Biochemist: The target is a DUF35 domain-containing protein from Methylocystis: MKPTVGRIVHYFIEDANRQTPGMGQGPYAAIITRVHSDVILDLMVLQPADARHAGSVIKLEEASEDSVSYWTWPPRI

The starting nanobody, numbered sequentially along its chain, is: DVQLVESGGGSVQAGGSLRLSCAASGKTSSIKTMGWFRQAPGKEREGVAAGFPSLDYTYYADSVKGRFTVSLDNAENTVYLQMNSLKPEDTALYYCAAVSRYLNDLPAPGLYAYWGQGTQVTVSS

Computed backbone of the complex, before any changes:
Amino acid sequence: MKPTVGRIVHYFIEDANRQTPGMGQGPYAAIITRVHSDVILDLMVLQPADARHAGSVIKLEEASEDSVSYWTWPPRI
Amino acid sequence: DVQLVESGGGSVQAGGSLRLSCAASGKTSSIKTMGWFRQAPGKEREGVAAGFPSLDYTYYADSVKGRFTVSLDNAENTVYLQMNSLKPEDTALYYCAAVSRYLNDLPAPGLYAYWGQGTQVTVSS
């Protein structure tokens, strides 16, 4: 599955209120606004009343202390 | 530990070019993000470029896009900043920085763990 502009992904970011490094807050719905590679994207991250740019976001399968934020494909239902 | 040493600074006329080097030593395989910062007199240190060396990916401040390019020499454990079309506003002390986490959006300096001593770039009219 290749990322393309306009597709929806899940975005996670560290929970600022948590004391455990690498734990993510999310998912947020995000729209791909630019593709740098199969693993690095620019996103428009959506919240109920807000939208925010997140640039150069790396793909991870799960939260890790190796990154502050990441994107992944939404799970299939 | 990681040690970073910058070099290649100097004086150049506007429109000219310079190439900065950042030689890394120590546990360099743990580095996930490297960044270039600069600080002009009386100003705060600002991000210029950053990247993920293991993924051969770099990103830039809007003020330098199209003029500056980051490249890597793995054989020498050295990261380069090629600066073209230099302007007087680019005059600053340039720093190399590194950290063991992926960071996006030209992160604040406080998120980087390792710093070089800096190399001066002076661009005259």

Structural biologist: All structures and binding changes here are computed predictions, not measurements.

Biochemist: Would ordering S100P/D105G give me a better binder than I have now?

Structural biologist: No, a far worse one is predicted. In the binder's CDR3, S100 grazes target D66, while D105 rests against target A54 and G55 and hydrogen-bonds to the G55 backbone. The variant has no reliable bound arrangement. Proline restricts a backbone and glycine loosens it, so either could disturb the loop.

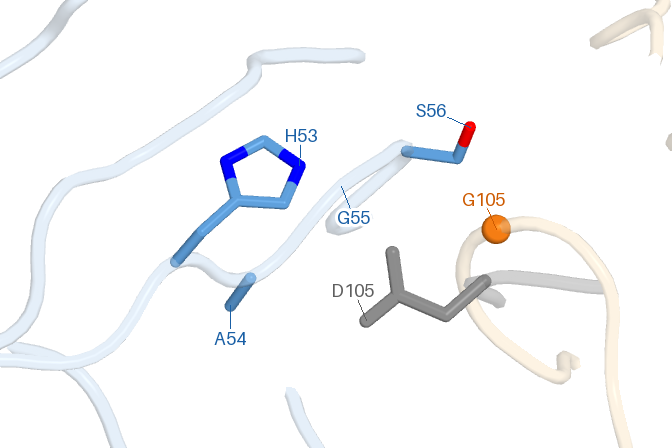
D105G beside target H53, A54, G55 and S56, with the old side chain gray, the new one orange and target residues blue. The close-ups each come from a single predicted structure, whose polar contacts are dashed; only those that persist from model to model count as bonds in the text.

Biochemist: F52S/N104S: good idea or bad idea for binding?

Structural biologist: Bad idea; predicted binding drops sharply. F52 in CDR2 lies against target I40, and N104 in CDR3 hydrogen-bonds to target S69 and the G55 backbone. Serine may be too short for either job, but the variant cannot be placed with confidence, and the two effects are inseparable.

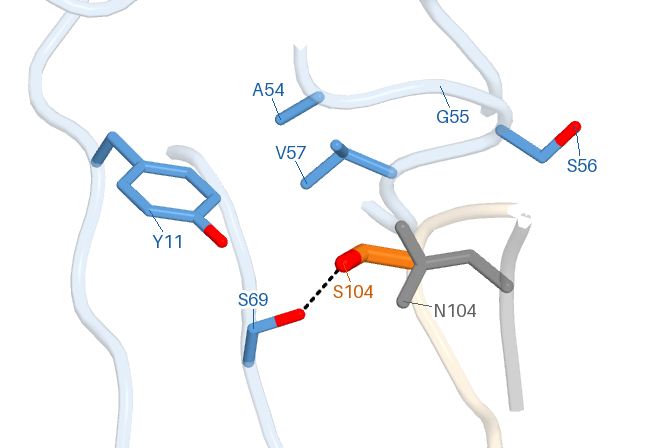
N104S with target Y11, G55, S56 and S69.

Biochemist: Is Y102L/D105Q likely to gain or lose affinity?

Structural biologist: It is expected to lose a great deal. Binder Y102 contacts target I58, D66 and S67, pairing backbones with D66. Leucine lacks its broad ring, and glutamine lengthens and neutralizes position 105. Either might spoil the fit, though no dependable complex emerges to show how.

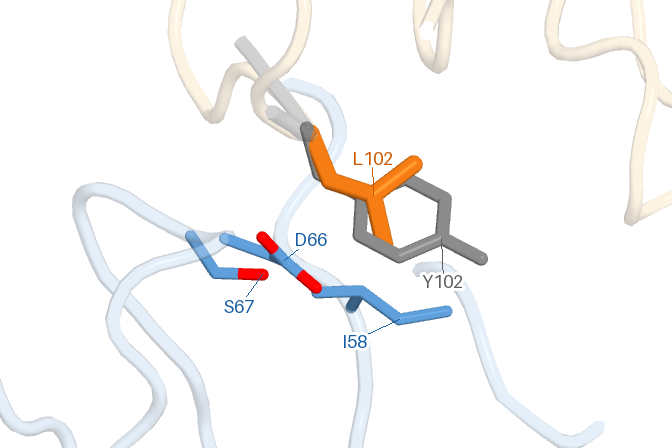
Y102L with target I58, D66 and S67.

Biochemist: Where does F52Y/D105G stand relative to the template?

Structural biologist: Behind it in predicted binding, so the starting design stays. Y52 keeps target I40 and adds a hydrogen bond to the target S56 backbone. G105 bonds through its backbone to target G55 and S56 but gives up aspartate's packing, and binder Y57 loses its bond to S56. Those losses may outweigh the gains.

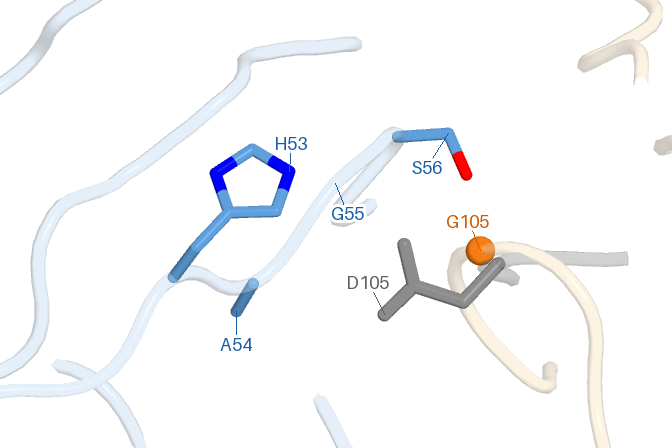
D105G with target H53, A54, G55 and S56.

Biochemist: Would Y57V/Y59Q give me a better binder?

Structural biologist: Yes, a better one is predicted, and it becomes the template. In CDR2, V57 still touches target H36 and I40 but lacks tyrosine's hydrogen bonds to H36 and S56. Where Y59 simply leans on target S56, Q59 hydrogen-bonds to it and to target D42. A flexible amide may suit that polar patch, though this pair alone cannot assign credit.

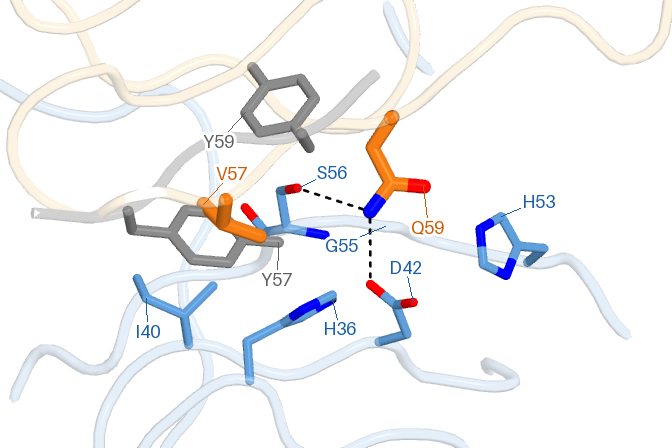
Y57V/Y59Q with target H36, I40, D42, G55 and S56.

Biochemist: And V57Y, good idea or bad?

Structural biologist: Good idea; modelled affinity rises, making this the template. The restored tyrosine regains packing and a hydrogen bond with target S56, although binder Q59 loses its bond to target D42. Only Y59Q now differs from the start, so glutamine appears to deliver the earlier gain in spite of the valine.

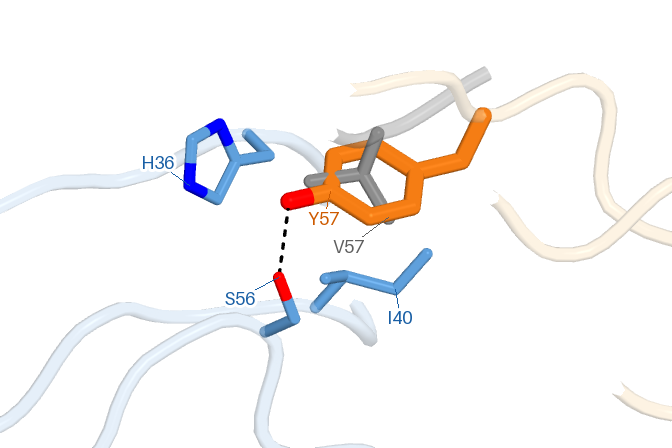
V57Y with target H36, I40 and S56.

Biochemist: Assess whether Y57L is likely to gain or lose affinity.

Structural biologist: Likely to lose, by the prediction. Leucine still reaches target H36, I40 and S56, but cannot hydrogen-bond to S56, and the binder's D105 backbone also loses its bond there. Hydrophobic contact alone seems a poor replacement for a ring with a hydroxyl.

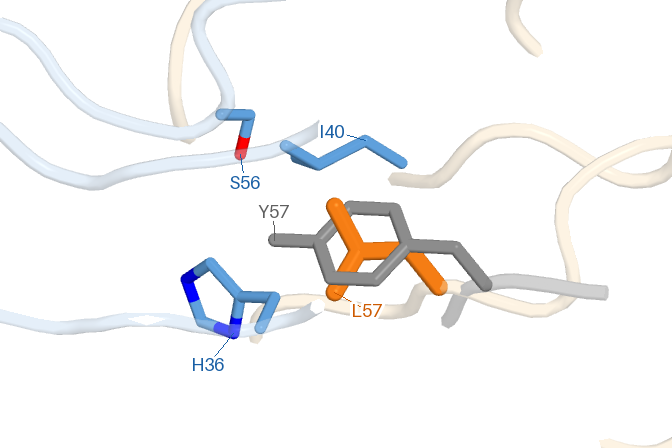
Y57L with target H36, I40 and S56.

Biochemist: Where does R101F/L103V stand against the template?

Structural biologist: Far behind in computed binding. R101 in CDR3 forms a salt bridge with target E14 and hydrogen-bonds to the backbone of target E65 and S67. Phenylalanine only lies against target D66 and V68, while V103 loses leucine's faint contacts. Removing a positive charge from this acidic region is a plausible cause, though both substitutions may contribute.

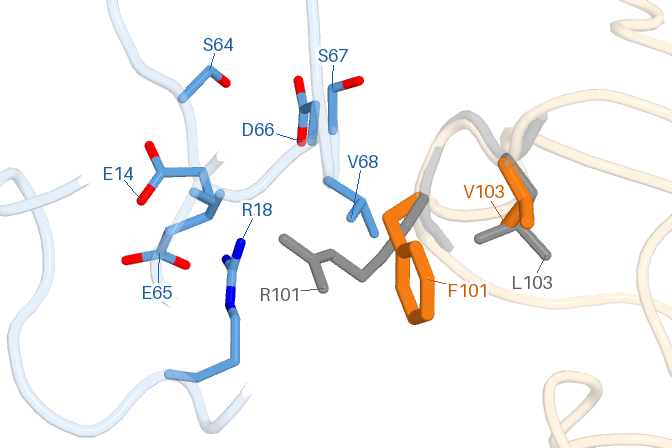
R101F/L103V with target E14, R18 and the S64 to V68 loop.

Biochemist: Would ordering L103I alone improve on what I have?

Structural biologist: No, it is predicted to bind worse. Leucine only brushes target S56 and V68, whereas isoleucine settles against V68. Binder Y102 gains a backbone bond to target S67, and binder D105 loses one to target S56. These contacts don't readily explain the drop; branching close to the backbone may suit this loop poorly.

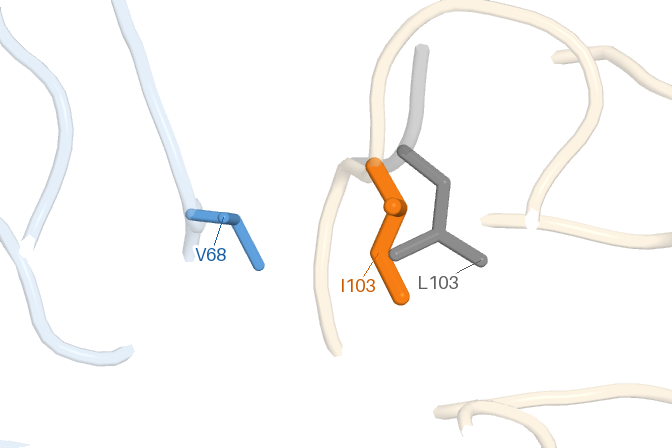
L103I with target V68.

Biochemist: M34I: good or bad for binding?

Structural biologist: Neither, really. Predicted binding holds about steady, and the template keeps methionine. Neither side chain at this CDR1 position makes lasting contact with the target, which fits a neutral hydrophobic swap.

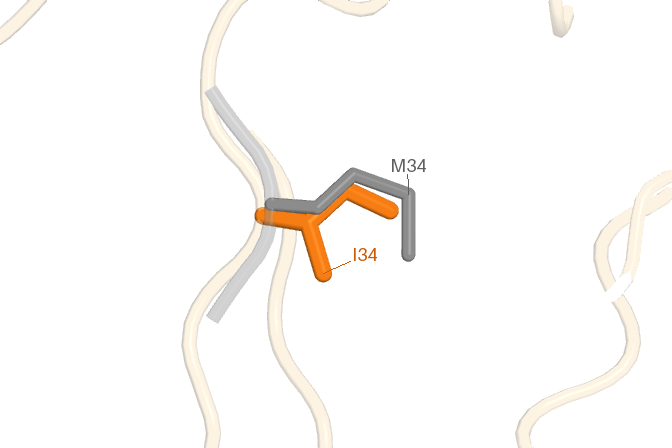
M34I, with no target residue near enough to draw.

Biochemist: Should Y57V/R101W gain or lose affinity?

Structural biologist: It is expected to lose heavily. Valine removes the hydroxyl that bonds to target S56, and tryptophan cannot replace arginine's salt bridge to target E14. Both losses could matter, but the variant's placement is too uncertain to describe new contacts.

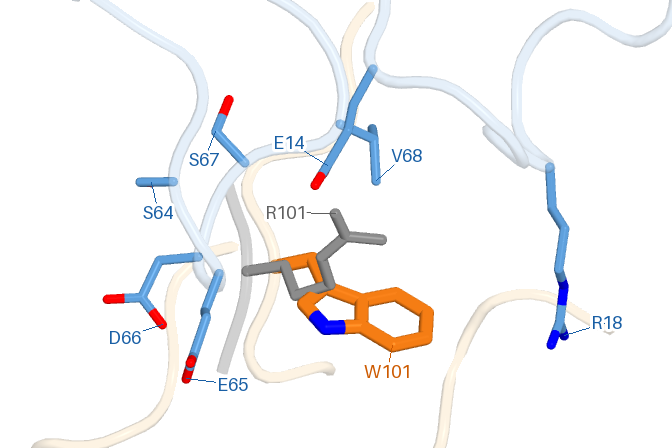
R101W with target E14, R18 and the S64 to V68 loop.

Biochemist: How does F52Y/P107L compare with the template?

Structural biologist: It comes out ahead in predicted binding, and both substitutions carry forward. Y52 retains contact with target I40 and S56, reaches I58 and hydrogen-bonds to the S56 backbone. Binder N104 trades its side-chain bonds to target G55 and S69 for one to target Y11. Position 107 in CDR3 has no stable target contact before or after, so its contribution is unclear.

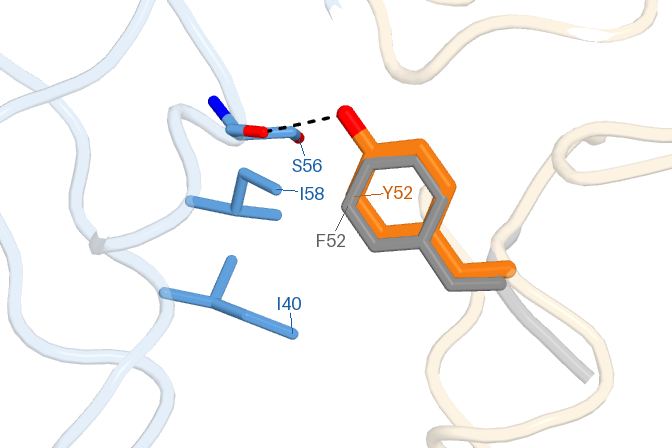
F52Y with target I40, S56 and I58.

Biochemist: Would Y52V/Q59R be a better binder to order?

Structural biologist: No, the prediction is a worse one. V52 falls out of contact with target I40, S56 and I58. R59 exchanges glutamine's bond to target S56 for a salt bridge with D42 and contact with H36, but also approaches the target's positive R34. Lost packing, charge repulsion or both may outweigh the new bridge.

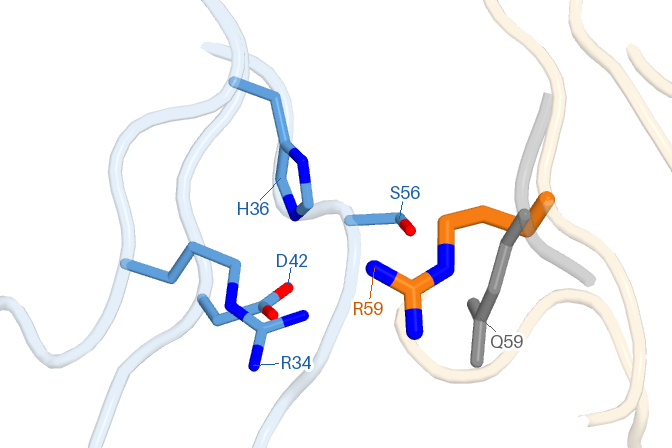
Q59R with target R34, H36, D42 and S56.

Biochemist: Is Y52F a good idea or a bad one?

Structural biologist: A bad one; modelled binding drops. Phenylalanine covers the same target residues, I40, S56 and I58, but the bond to the S56 backbone disappears, as does binder Q59's bond to S56. Since only the hydroxyl is removed, this supports its value, and suggests that D105G is the liability in F52Y/D105G.

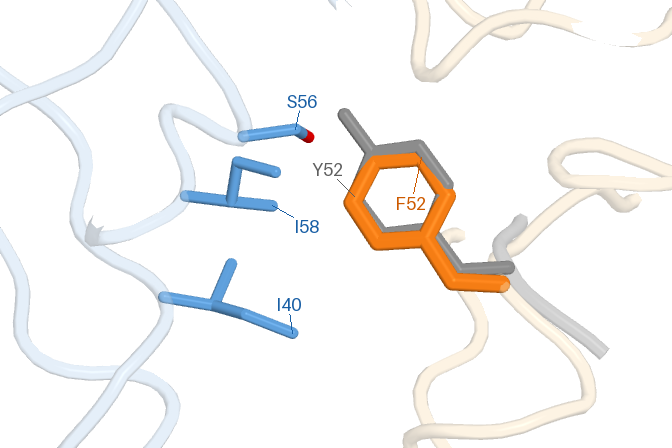
Y52F with target I40, S56 and I58.

Biochemist: Is N104G/D105G likely to raise or lower affinity?

Structural biologist: Likely to lower it greatly, as computed. N104 bonds to target Y11, touches V68 and pairs backbones with G55, whereas G104 only skims target G55 and S69. Position 105 has little contact either way in this comparison. The lost asparagine contacts may matter, and adjacent glycines may also leave the loop too flexible.

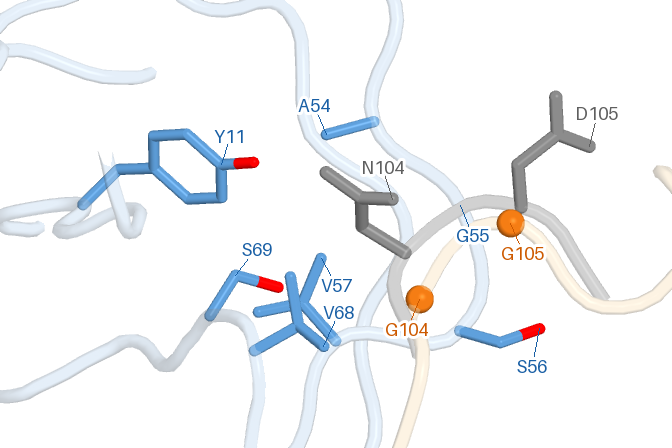
N104G/D105G with target Y11, G55, S56, V68 and S69.

Biochemist: Where does Y52F/R101H fall relative to the template?

Structural biologist: Far behind in predicted binding. F52 again lacks the bond to target S56. H101 keeps a bond to the target E65 backbone but loses the E14 salt bridge and the S67 bond. The drop exceeds that of Y52F alone, suggesting that the shorter, mostly neutral histidine cannot do arginine's job.

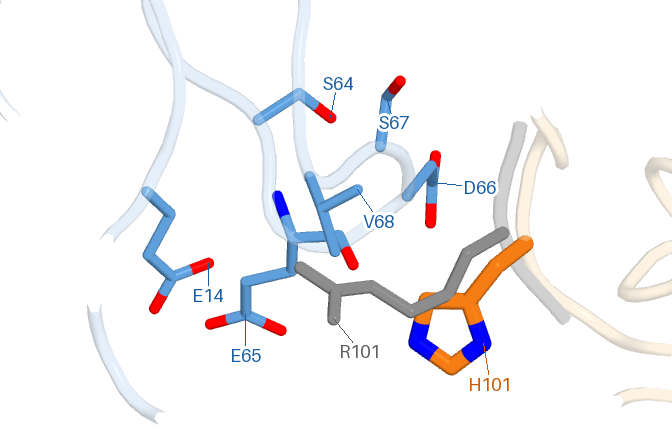
R101H with target E14 and the S64 to V68 loop.

Biochemist: Would S100V get me a better binder?

Structural biologist: No, a roughly equivalent one is predicted, so serine stays. Both residues make only glancing contact with target D66, so the serine hydroxyl probably contributes little.

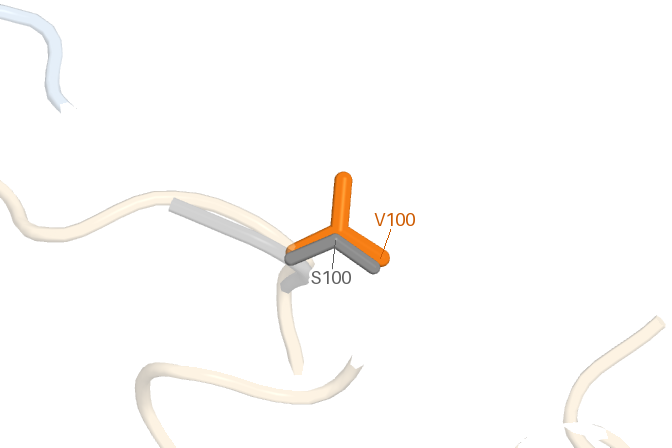
S100V, with no target residue near enough to draw.

Biochemist: Which design is best overall?

Structural biologist: The one carrying F52Y/Y59Q/P107L, which has a confidently modelled interface and far better predicted binding than the start: DVQLVESGGGSVQAGGSLRLSCAASGKTSSIKTMGWFRQAPGKEREGVAAGYPSLDYTQYADSVKGRFTVSLDNAENTVYLQMNSLKPEDTALYYCAAVSRYLNDLLAPGLYAYWGQGTQVTVSS

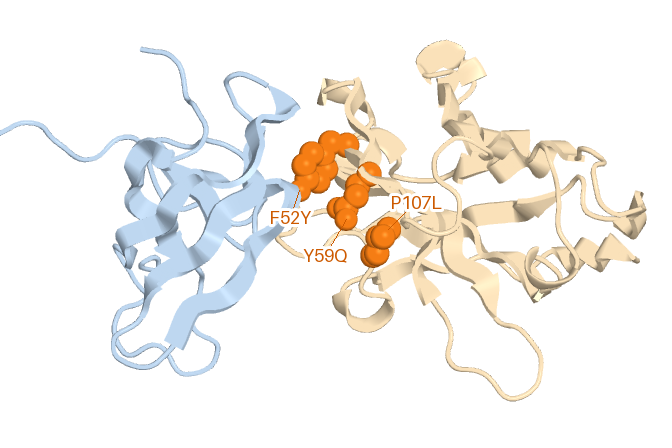
The final complex, with the target pale blue, the binder pale orange and side chains that differ from the start as orange spheres.

Biochemist: What does this target want from a binder?

Structural biologist: In CDR2, the predictions favor tyrosines at 52 and 57, whose rings together cover the target's strand residues H36, I40 and I58 while their hydroxyls bond to S56. At binder position 59, they prefer glutamine, which also bonds to target S56, over tyrosine.

In CDR3, they favor arginine at 101, long and positive enough to bridge to target E14 and bond to the backbone of the acidic loop. They also support keeping Y102, which meets target I58 and pairs backbones with that loop, and N104, whose amide reaches target Y11, though neither is changed alone. Leucine is preferred to isoleucine at 103.

They argue against removing the hydroxyls at binder positions 52 and 57. Every variant with an aromatic residue at 101 or a replacement for D105 also has weaker predicted binding, although each carries a second substitution. M34I and S100V, with little or no target contact, offer no predicted gain.